# Reading a nanobody interface on a HicA family toxin

A lysine projects from one strand of the target, offering a binder both a charged tip and a long nonpolar stem. Around it lie an isoleucine on the same strand, several loops, and helices bearing leucines and a glutamate. The target is an archaeal HicA family toxin from a type II toxin-antitoxin system, and the binder is a 120-residue nanobody.

Target sequence: MMKLPVISGKEMAKFLAGLGFMQIGQRGSHVIFLKEIAGRRCKPVVPLHSELAPGTLLSIIKQAGMTRKEFMELYYKR

Starting nanobody: EVQLVESGGGLVQPGGSLTLSCAASGSKFIFYDMAWYRQAPGKKRELVAEITPFGRTAYMDSVKGRFTISRDNAKNSVYLQMNSLRAEDTAVYYCAAIRTYGSGGKTYHWGQGTLVTVSS

Predicted complex (target, then binder):
Amino acid sequence: MMKLPVISGKEMAKFLAGLGFMQIGQRGSHVIFLKEIAGRRCKPVVPLHSELAPGTLLSIIKQAGMTRKEFMELYYKR
Amino acid sequence: EVQLVESGGGLVQPGGSLTLSCAASGSKFIFYDMAWYRQAPGKKRELVAEITPFGRTAYMDSVKGRFTISRDNAKNSVYLQMNSLRAEDTAVYYCAAIRTYGSGGKTYHWGQGTLVTVSS
Repeated sequence: MMKLPVISGKEMAKFLAGLGFMQIGQRGSHVIFLKEIAGRRCKPVVPLHSELAPGTLLSIIKQAGMTRKEFMELYYKR
Repeated sequence: EVQLVESGGGLVQPGGSLTLSCAASGSKFIFYDMAWYRQAPGKKRELVAEITPFGRTAYMDSVKGRFTISRDNAKNSVYLQMNSLRAEDTAVYYCAAIRTYGSGGKTYHWGQGTLVTVSS
């Protein structure tokens, strides 16, 4: 199983936007997204840190309605 | 720019089955939400089924349990399996690729359509 990537908040935000997440706001250094997926509203919050800690990245993935495996498949096929 | 070509339409009897295919060309297929729409004569084009890049699906009520949307990201293809077809399913079926911008705007890319006729 591939290791989670080391990416910035800006890189993660760009990735989510490419998956159709709409930026609905920003609170300080945190960007708030929204996408409705299968009747559920997914609202990931992305800190714009230069490097996301693995736990933070996993939390964002979950908030976006993805499993780790799904994220990894999309990220490395980008 | 993505280009979409549908295939698999035809004449089928009520209760029959048909598989529609949509072949996409261009970059970034795996990032598009994909959908099937249909349009019967004299009616508005309506959403039939949609599928996200990571495989989550939604269906209009009248096709739930009968139609299945799927995608094969390695082949840049989307499919619509249609079972238990009814006369009311007669329509031109369109494949759509949907890109959402961060500002909330959406851009739709459409195929040419493929005709499905359900008749005795």

Every structure and outcome here comes from computation, with no measured affinity behind it. Numbering runs sequentially along each chain and follows no antibody scheme. Each candidate edits the nanobody that is the running best and is compared with it.

## The CDR3 loop

Candidate 1 makes the edit G105->T in CDR3, and the predicted effect is positive. Neither glycine nor threonine keeps a lasting contact with the target, so the contacts do not explain the gain. Threonine allows fewer backbone conformations and may steady the loop. T105 is carried forward in the running best.

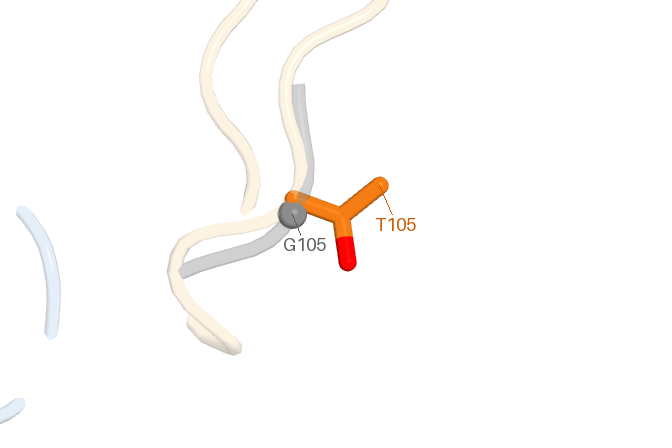
G105->T is shown with no target residue near enough to draw, in the colours used for all close-ups: old side chain gray, new one orange and target residues blue. Here and below, any dashes link polar atoms that lie close in one sampled model; the text counts only contacts that most of the models share.

Candidate 2, R99->L in CDR3, is predicted to weaken binding greatly. R99 only grazes target G18, yet with leucine the nanobody can no longer be placed reliably on the target. So slight a contact hardly accounts for the loss, and arginine may instead support the shape of the loop.

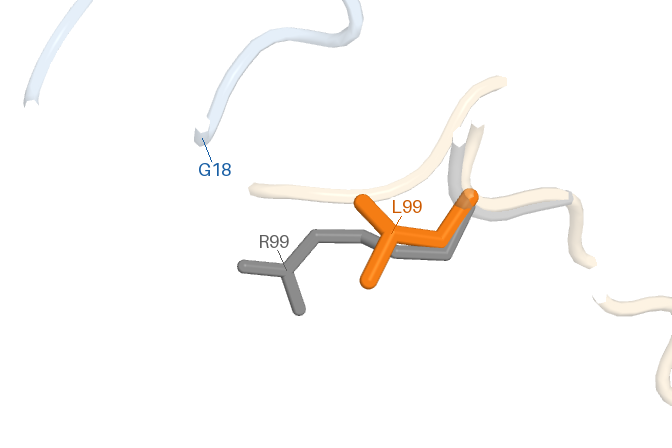
R99->L is laid onto the earlier design's pose, beside target G18.

## CDR1 and its neighbouring loops

With D33->W in CDR1, candidate 3 has much weaker predicted binding. D33 forms a salt bridge with target K35, the strand lysine, whereas the tryptophan variant has no dependable binding mode. The edit removes the lysine's charge partner and adds a large ring, and either could be costly.

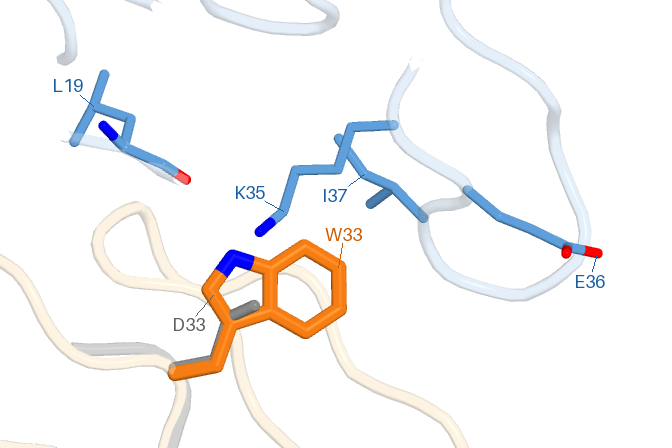
D33->W is laid onto the earlier design's pose, with target L19, K35, E36 and I37.

Candidate 4 combines I30->E in CDR1 with R99->Q in CDR3 and is predicted to be deleterious. In the running best, I30 rests against target K77 and R99 brushes target G18; the variant's placement is uncertain. Glutamate might seem a natural partner for a lysine, but it also gives up nonpolar surface that can lie along the lysine's stem. The loss cannot be assigned to either edit alone.

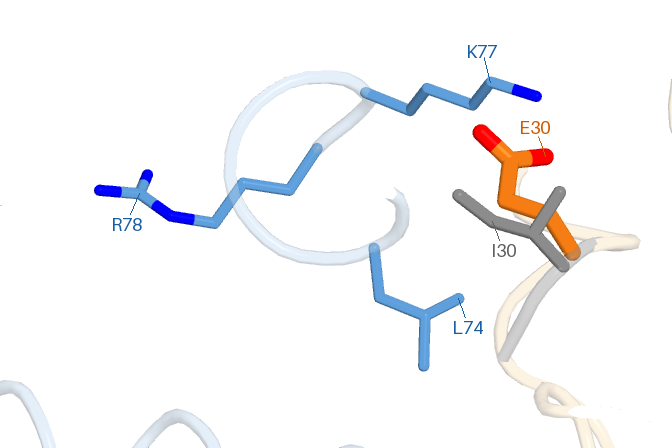
I30->E is shown with target L74, K77 and R78.

Candidate 5 pairs F31->V in CDR1 with P53->Y in CDR2, and the predicted effect is strongly negative. F31 lies against target F15, G18, L19 and R78, while P53 meets target L19 and L74. No trustworthy arrangement emerges for the variant. Shrinking one side chain and enlarging the other may spoil the fit around target L19, though their shares are unknown.

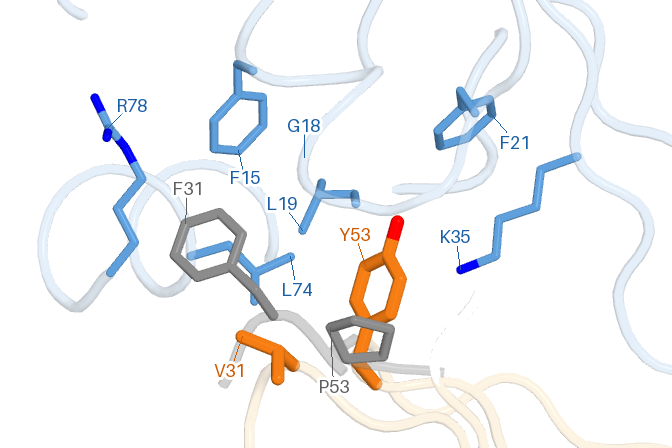
F31->V and P53->Y are shown among target residues including F15, G18, L19, L74 and R78.

## Along the target's strands

For candidate 6, G104->Y in CDR3, predicted binding is weaker. Glycine makes only glancing contact with target M22, while tyrosine settles against it and hydrogen bonds to the backbone of target Q23. Added contacts therefore do not guarantee a gain. One possible cost is the loss of a backbone conformation that glycine adopts easily.

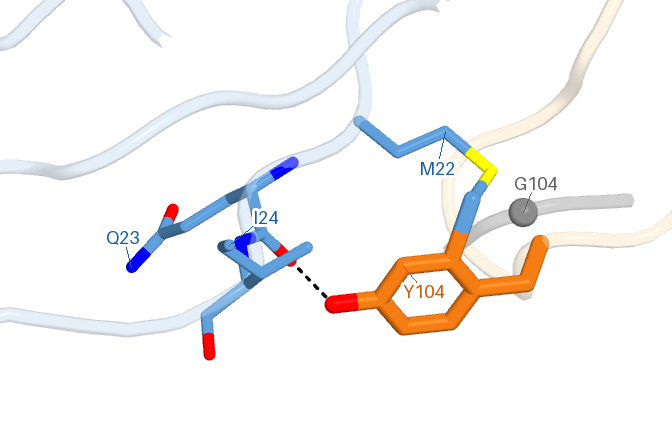
G104->Y is shown with target M22, Q23 and I24.

Candidate 7 carries R56->Y in CDR2, which is predicted to be highly deleterious. R56 lays its stem on target I37, hydrogen bonds to the backbone of target G65 and forms a salt bridge with target E70. With tyrosine, the complex is too uncertain to read. A neutral, rigid ring probably cannot reproduce arginine's combination of reach, charge and hydrogen bonding.

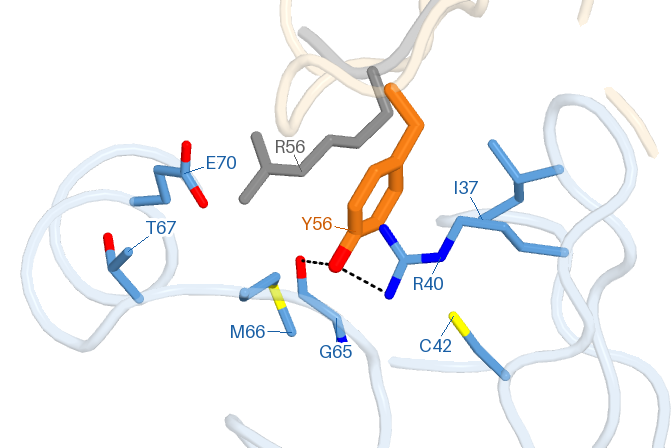
R56->Y is shown among target residues including I37, G65, M66 and E70.

Candidate 8 makes the CDR1 edit D33->L, and predicted binding is far weaker. Leucine cannot form the salt bridge to target K35, and the variant finds no well-defined position. Leucine is much closer to aspartate in size than tryptophan is, so the two losses together point to the missing charge more than to bulk.

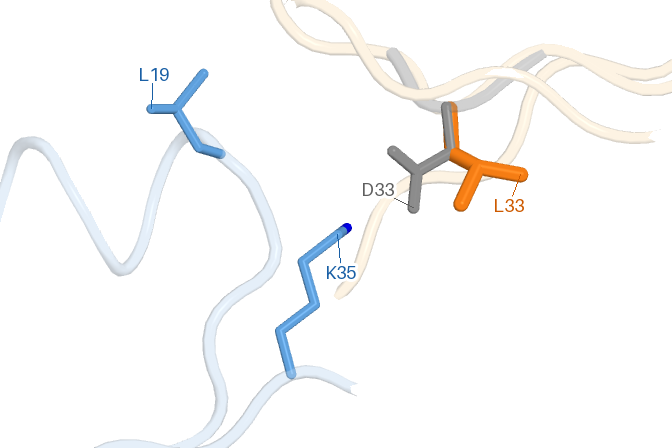
D33->L is laid onto the earlier design's pose, near target L19 and K35.

In candidate 9, G102->Y in CDR3 is predicted to weaken binding. The backbone of G102 hydrogen bonds to the backbone of target Q23, while the variant's contacts cannot be assigned with confidence. Tyrosine has the same backbone groups, but its side chain may hinder the close approach or loop shape that this pairing needs. The running best still carries only G105->T.

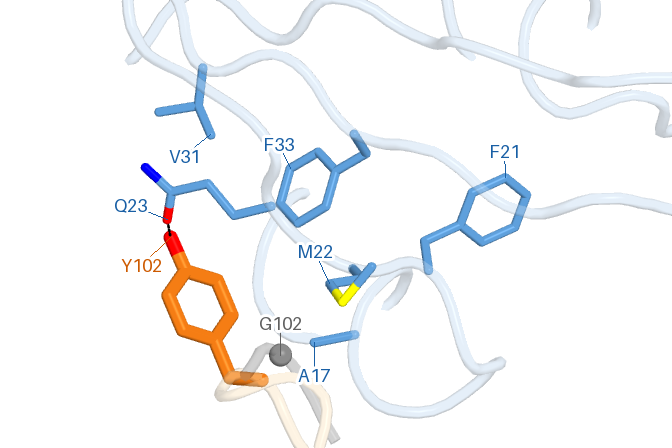
G102->Y is shown among target residues including F21, M22, Q23 and F33.

## CDR2 and the loops around it

Candidate 10 joins F31->N in CDR1 with T57->F in CDR2, and the pair is predicted to be beneficial. N31 gives up the ring's contacts with target F15, L19 and R78 and only skims target G18. F57, like the threonine before it, is in marginal contact with target A38.

The neighbours also shift. Binder I30 moves from target K77 to R78, binder F54 gains target F21 and loses target E70, and binder P53 loses target L74. The gain may reflect this resettling, but neither edit can be credited separately. Both enter the running best.

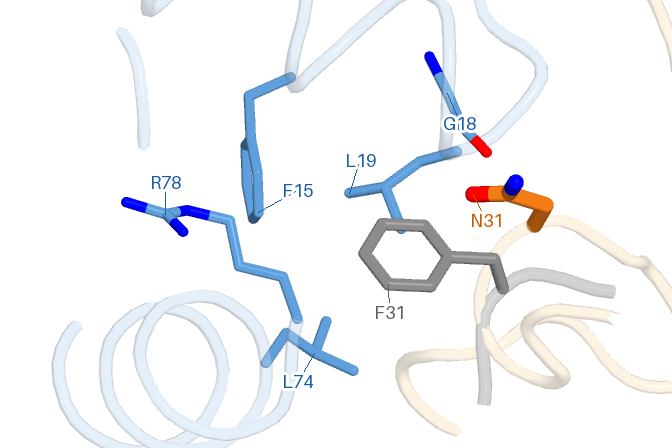
F31->N is shown with target F15, G18, L19, L74 and R78.

The CDR3 edit T100->I, candidate 11, is predicted to be about neutral. Both side chains sit against target G20 in a loop. Both also branch at the beta carbon, which suggests that this contact depends more on shape than on threonine's hydroxyl. The running best keeps T100.

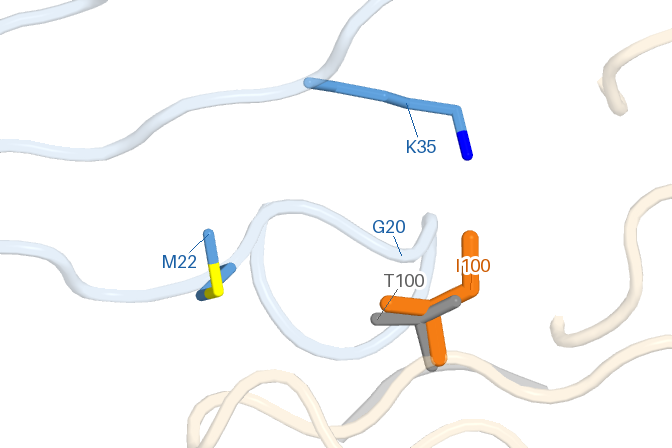
T100->I is shown with target G20, M22 and K35.

Candidate 12 makes E50->D and R56->L in CDR2, with a large negative predicted effect. In the current running best, E50 has no persistent target contact and R56 leans on target I37. The variant cannot be positioned with confidence. Losing arginine is a plausible cause given candidate 7, but shortening E50 could also disturb the nanobody's own structure.

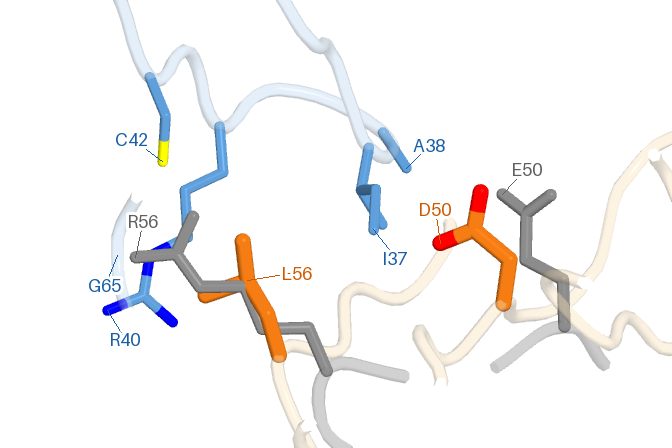
E50->D and R56->L are shown with target I37, A38, R40, C42 and G65.

Candidate 13, T52->V in CDR2, is predicted to strengthen binding. Threonine contacts target I37, and valine contacts both I37 and K35. Nearby, binder P53 regains target L74 and binder F54 regains target E70. Valine keeps threonine's shape while replacing its hydroxyl with a methyl group, which probably suits the isoleucine and the lysine's nonpolar stem. V52 joins the running best.

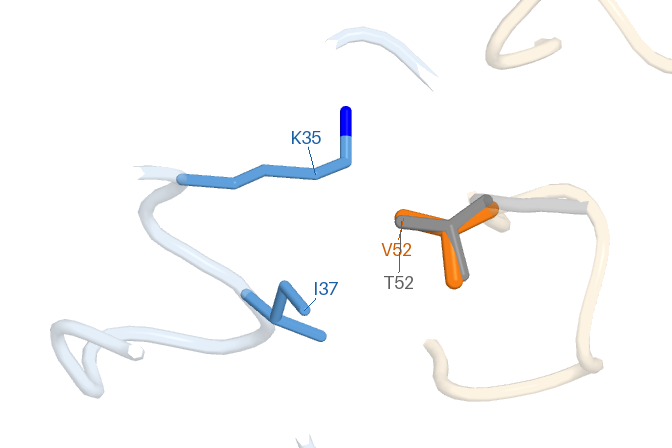
T52->V is shown with target K35 and I37.

Candidate 14 makes P53->Y alone, and predicted binding is much weaker. Proline fits against L19 and L74 on the target's helices, whereas the tyrosine variant has no reliable placement. Its ring may be too large for that space, and CDR2 may also depend on proline's rigidity. This fits candidate 5, although the effect of F31->V there remains unknown.

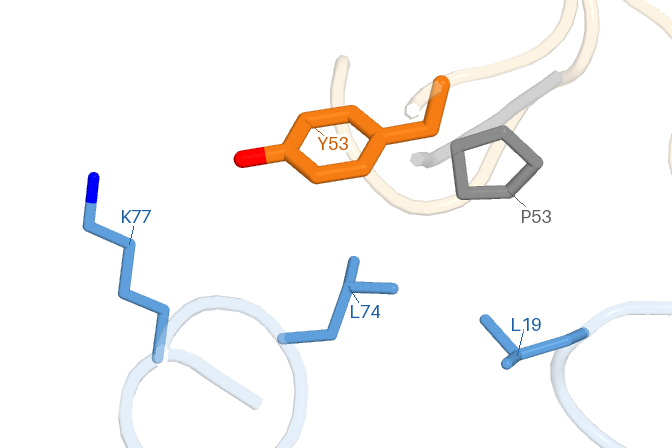
P53->Y is shown with target L19, L74 and K77.

## Charged residues near the target's C-terminus

Candidate 15 combines K28->D and N31->F in CDR1, and the predicted effect is negative. K28 sits near the like charge of target R78, and D28 removes that pairing without forming a stable contact of its own. Where N31 only skims target G18, F31 again covers target F15, G18, L19 and R78.

Meanwhile, binder I30 loses target L74 and binder F54 loses target L19. The restored ring may make its contacts at its neighbours' expense, which would agree with candidate 10. Position 31 is never edited alone, however, so this remains an inference.

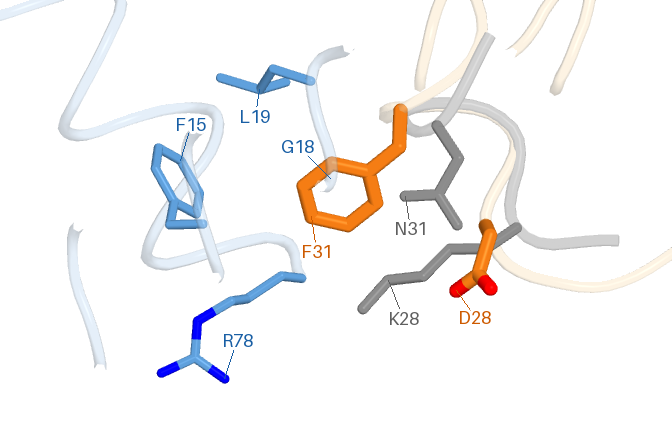
K28->D and N31->F are shown with target F15, G18, L19 and R78.

R56->W in CDR2, candidate 16, is predicted to be deleterious. Tryptophan preserves arginine's contact with target I37 and its hydrogen bond to the backbone of target G65, and adds packing against target R40, C42 and G65. The salt bridge to target E70 disappears. Binder E50 now reaches target I37, while binder F54 trades target I37 and E70 for K35.

The retained hydrogen bond and packing may explain why this loss is smaller than with tyrosine, though the two edits are made on different backgrounds. Every replacement tried at position 56 lacks the positive charge, suggesting that extra surface does not make up for it.

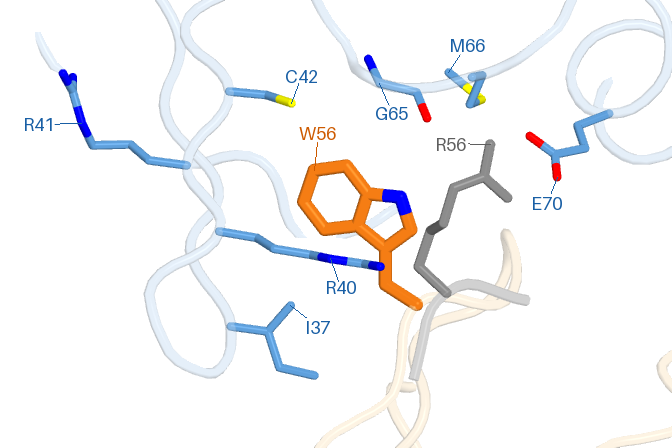
R56->W is shown among target residues including I37, R40, C42, G65 and E70.

## The interface as a whole

The overall best is candidate 13, which carries F31->N, T52->V, T57->F and G105->T. Its predicted binding is much stronger than that of the starting nanobody, and its interface is modelled with moderate confidence.

Its sequence: EVQLVESGGGLVQPGGSLTLSCAASGSKFINYDMAWYRQAPGKKRELVAEIVPFGRFAYMDSVKGRFTISRDNAKNSVYLQMNSLRAEDTAVYYCAAIRTYGSGTKTYHWGQGTLVTVSS

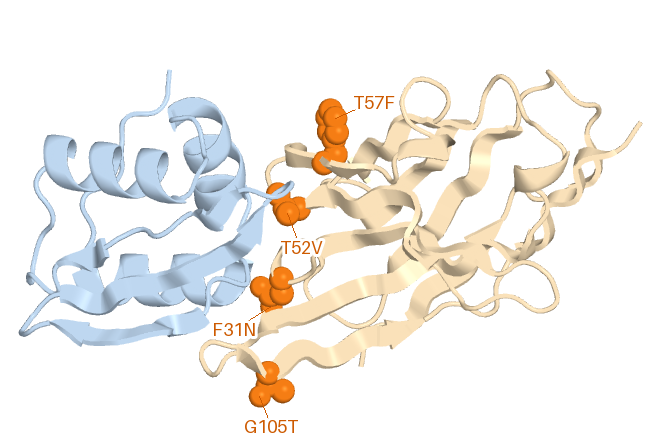
The whole final complex is shown with the target pale blue, the nanobody pale orange and the side chains that differ from the start as orange spheres.

The predictions favor a nonpolar patch on CDR2, with a small branched valine at 52 against target K35 and I37 and a compact proline at 53 against target L19 and L74. Beside them, binder F54 spreads over a surface that includes target L19, F21, I37, M66 and L74, although no edit tests it. They also favor complementary charges around this patch: aspartate at 33 for target K35, and arginine at 56 for target E70 and the backbone of target G65.

At the edges, the favored nanobody keeps I30 against target L74 and R78, arginine at 99, and glycines at 102 and 104 along the target strand bearing M22 and Q23. Position 100 accepts threonine or isoleucine, threonine is preferred to glycine at 105, and N31 with F57 is supported only as a pair. The predictions argue against removing the charges at 33, 56 and 99, and against large aromatic side chains at 33, 53, 56, 102 and 104, even where a ring adds contacts.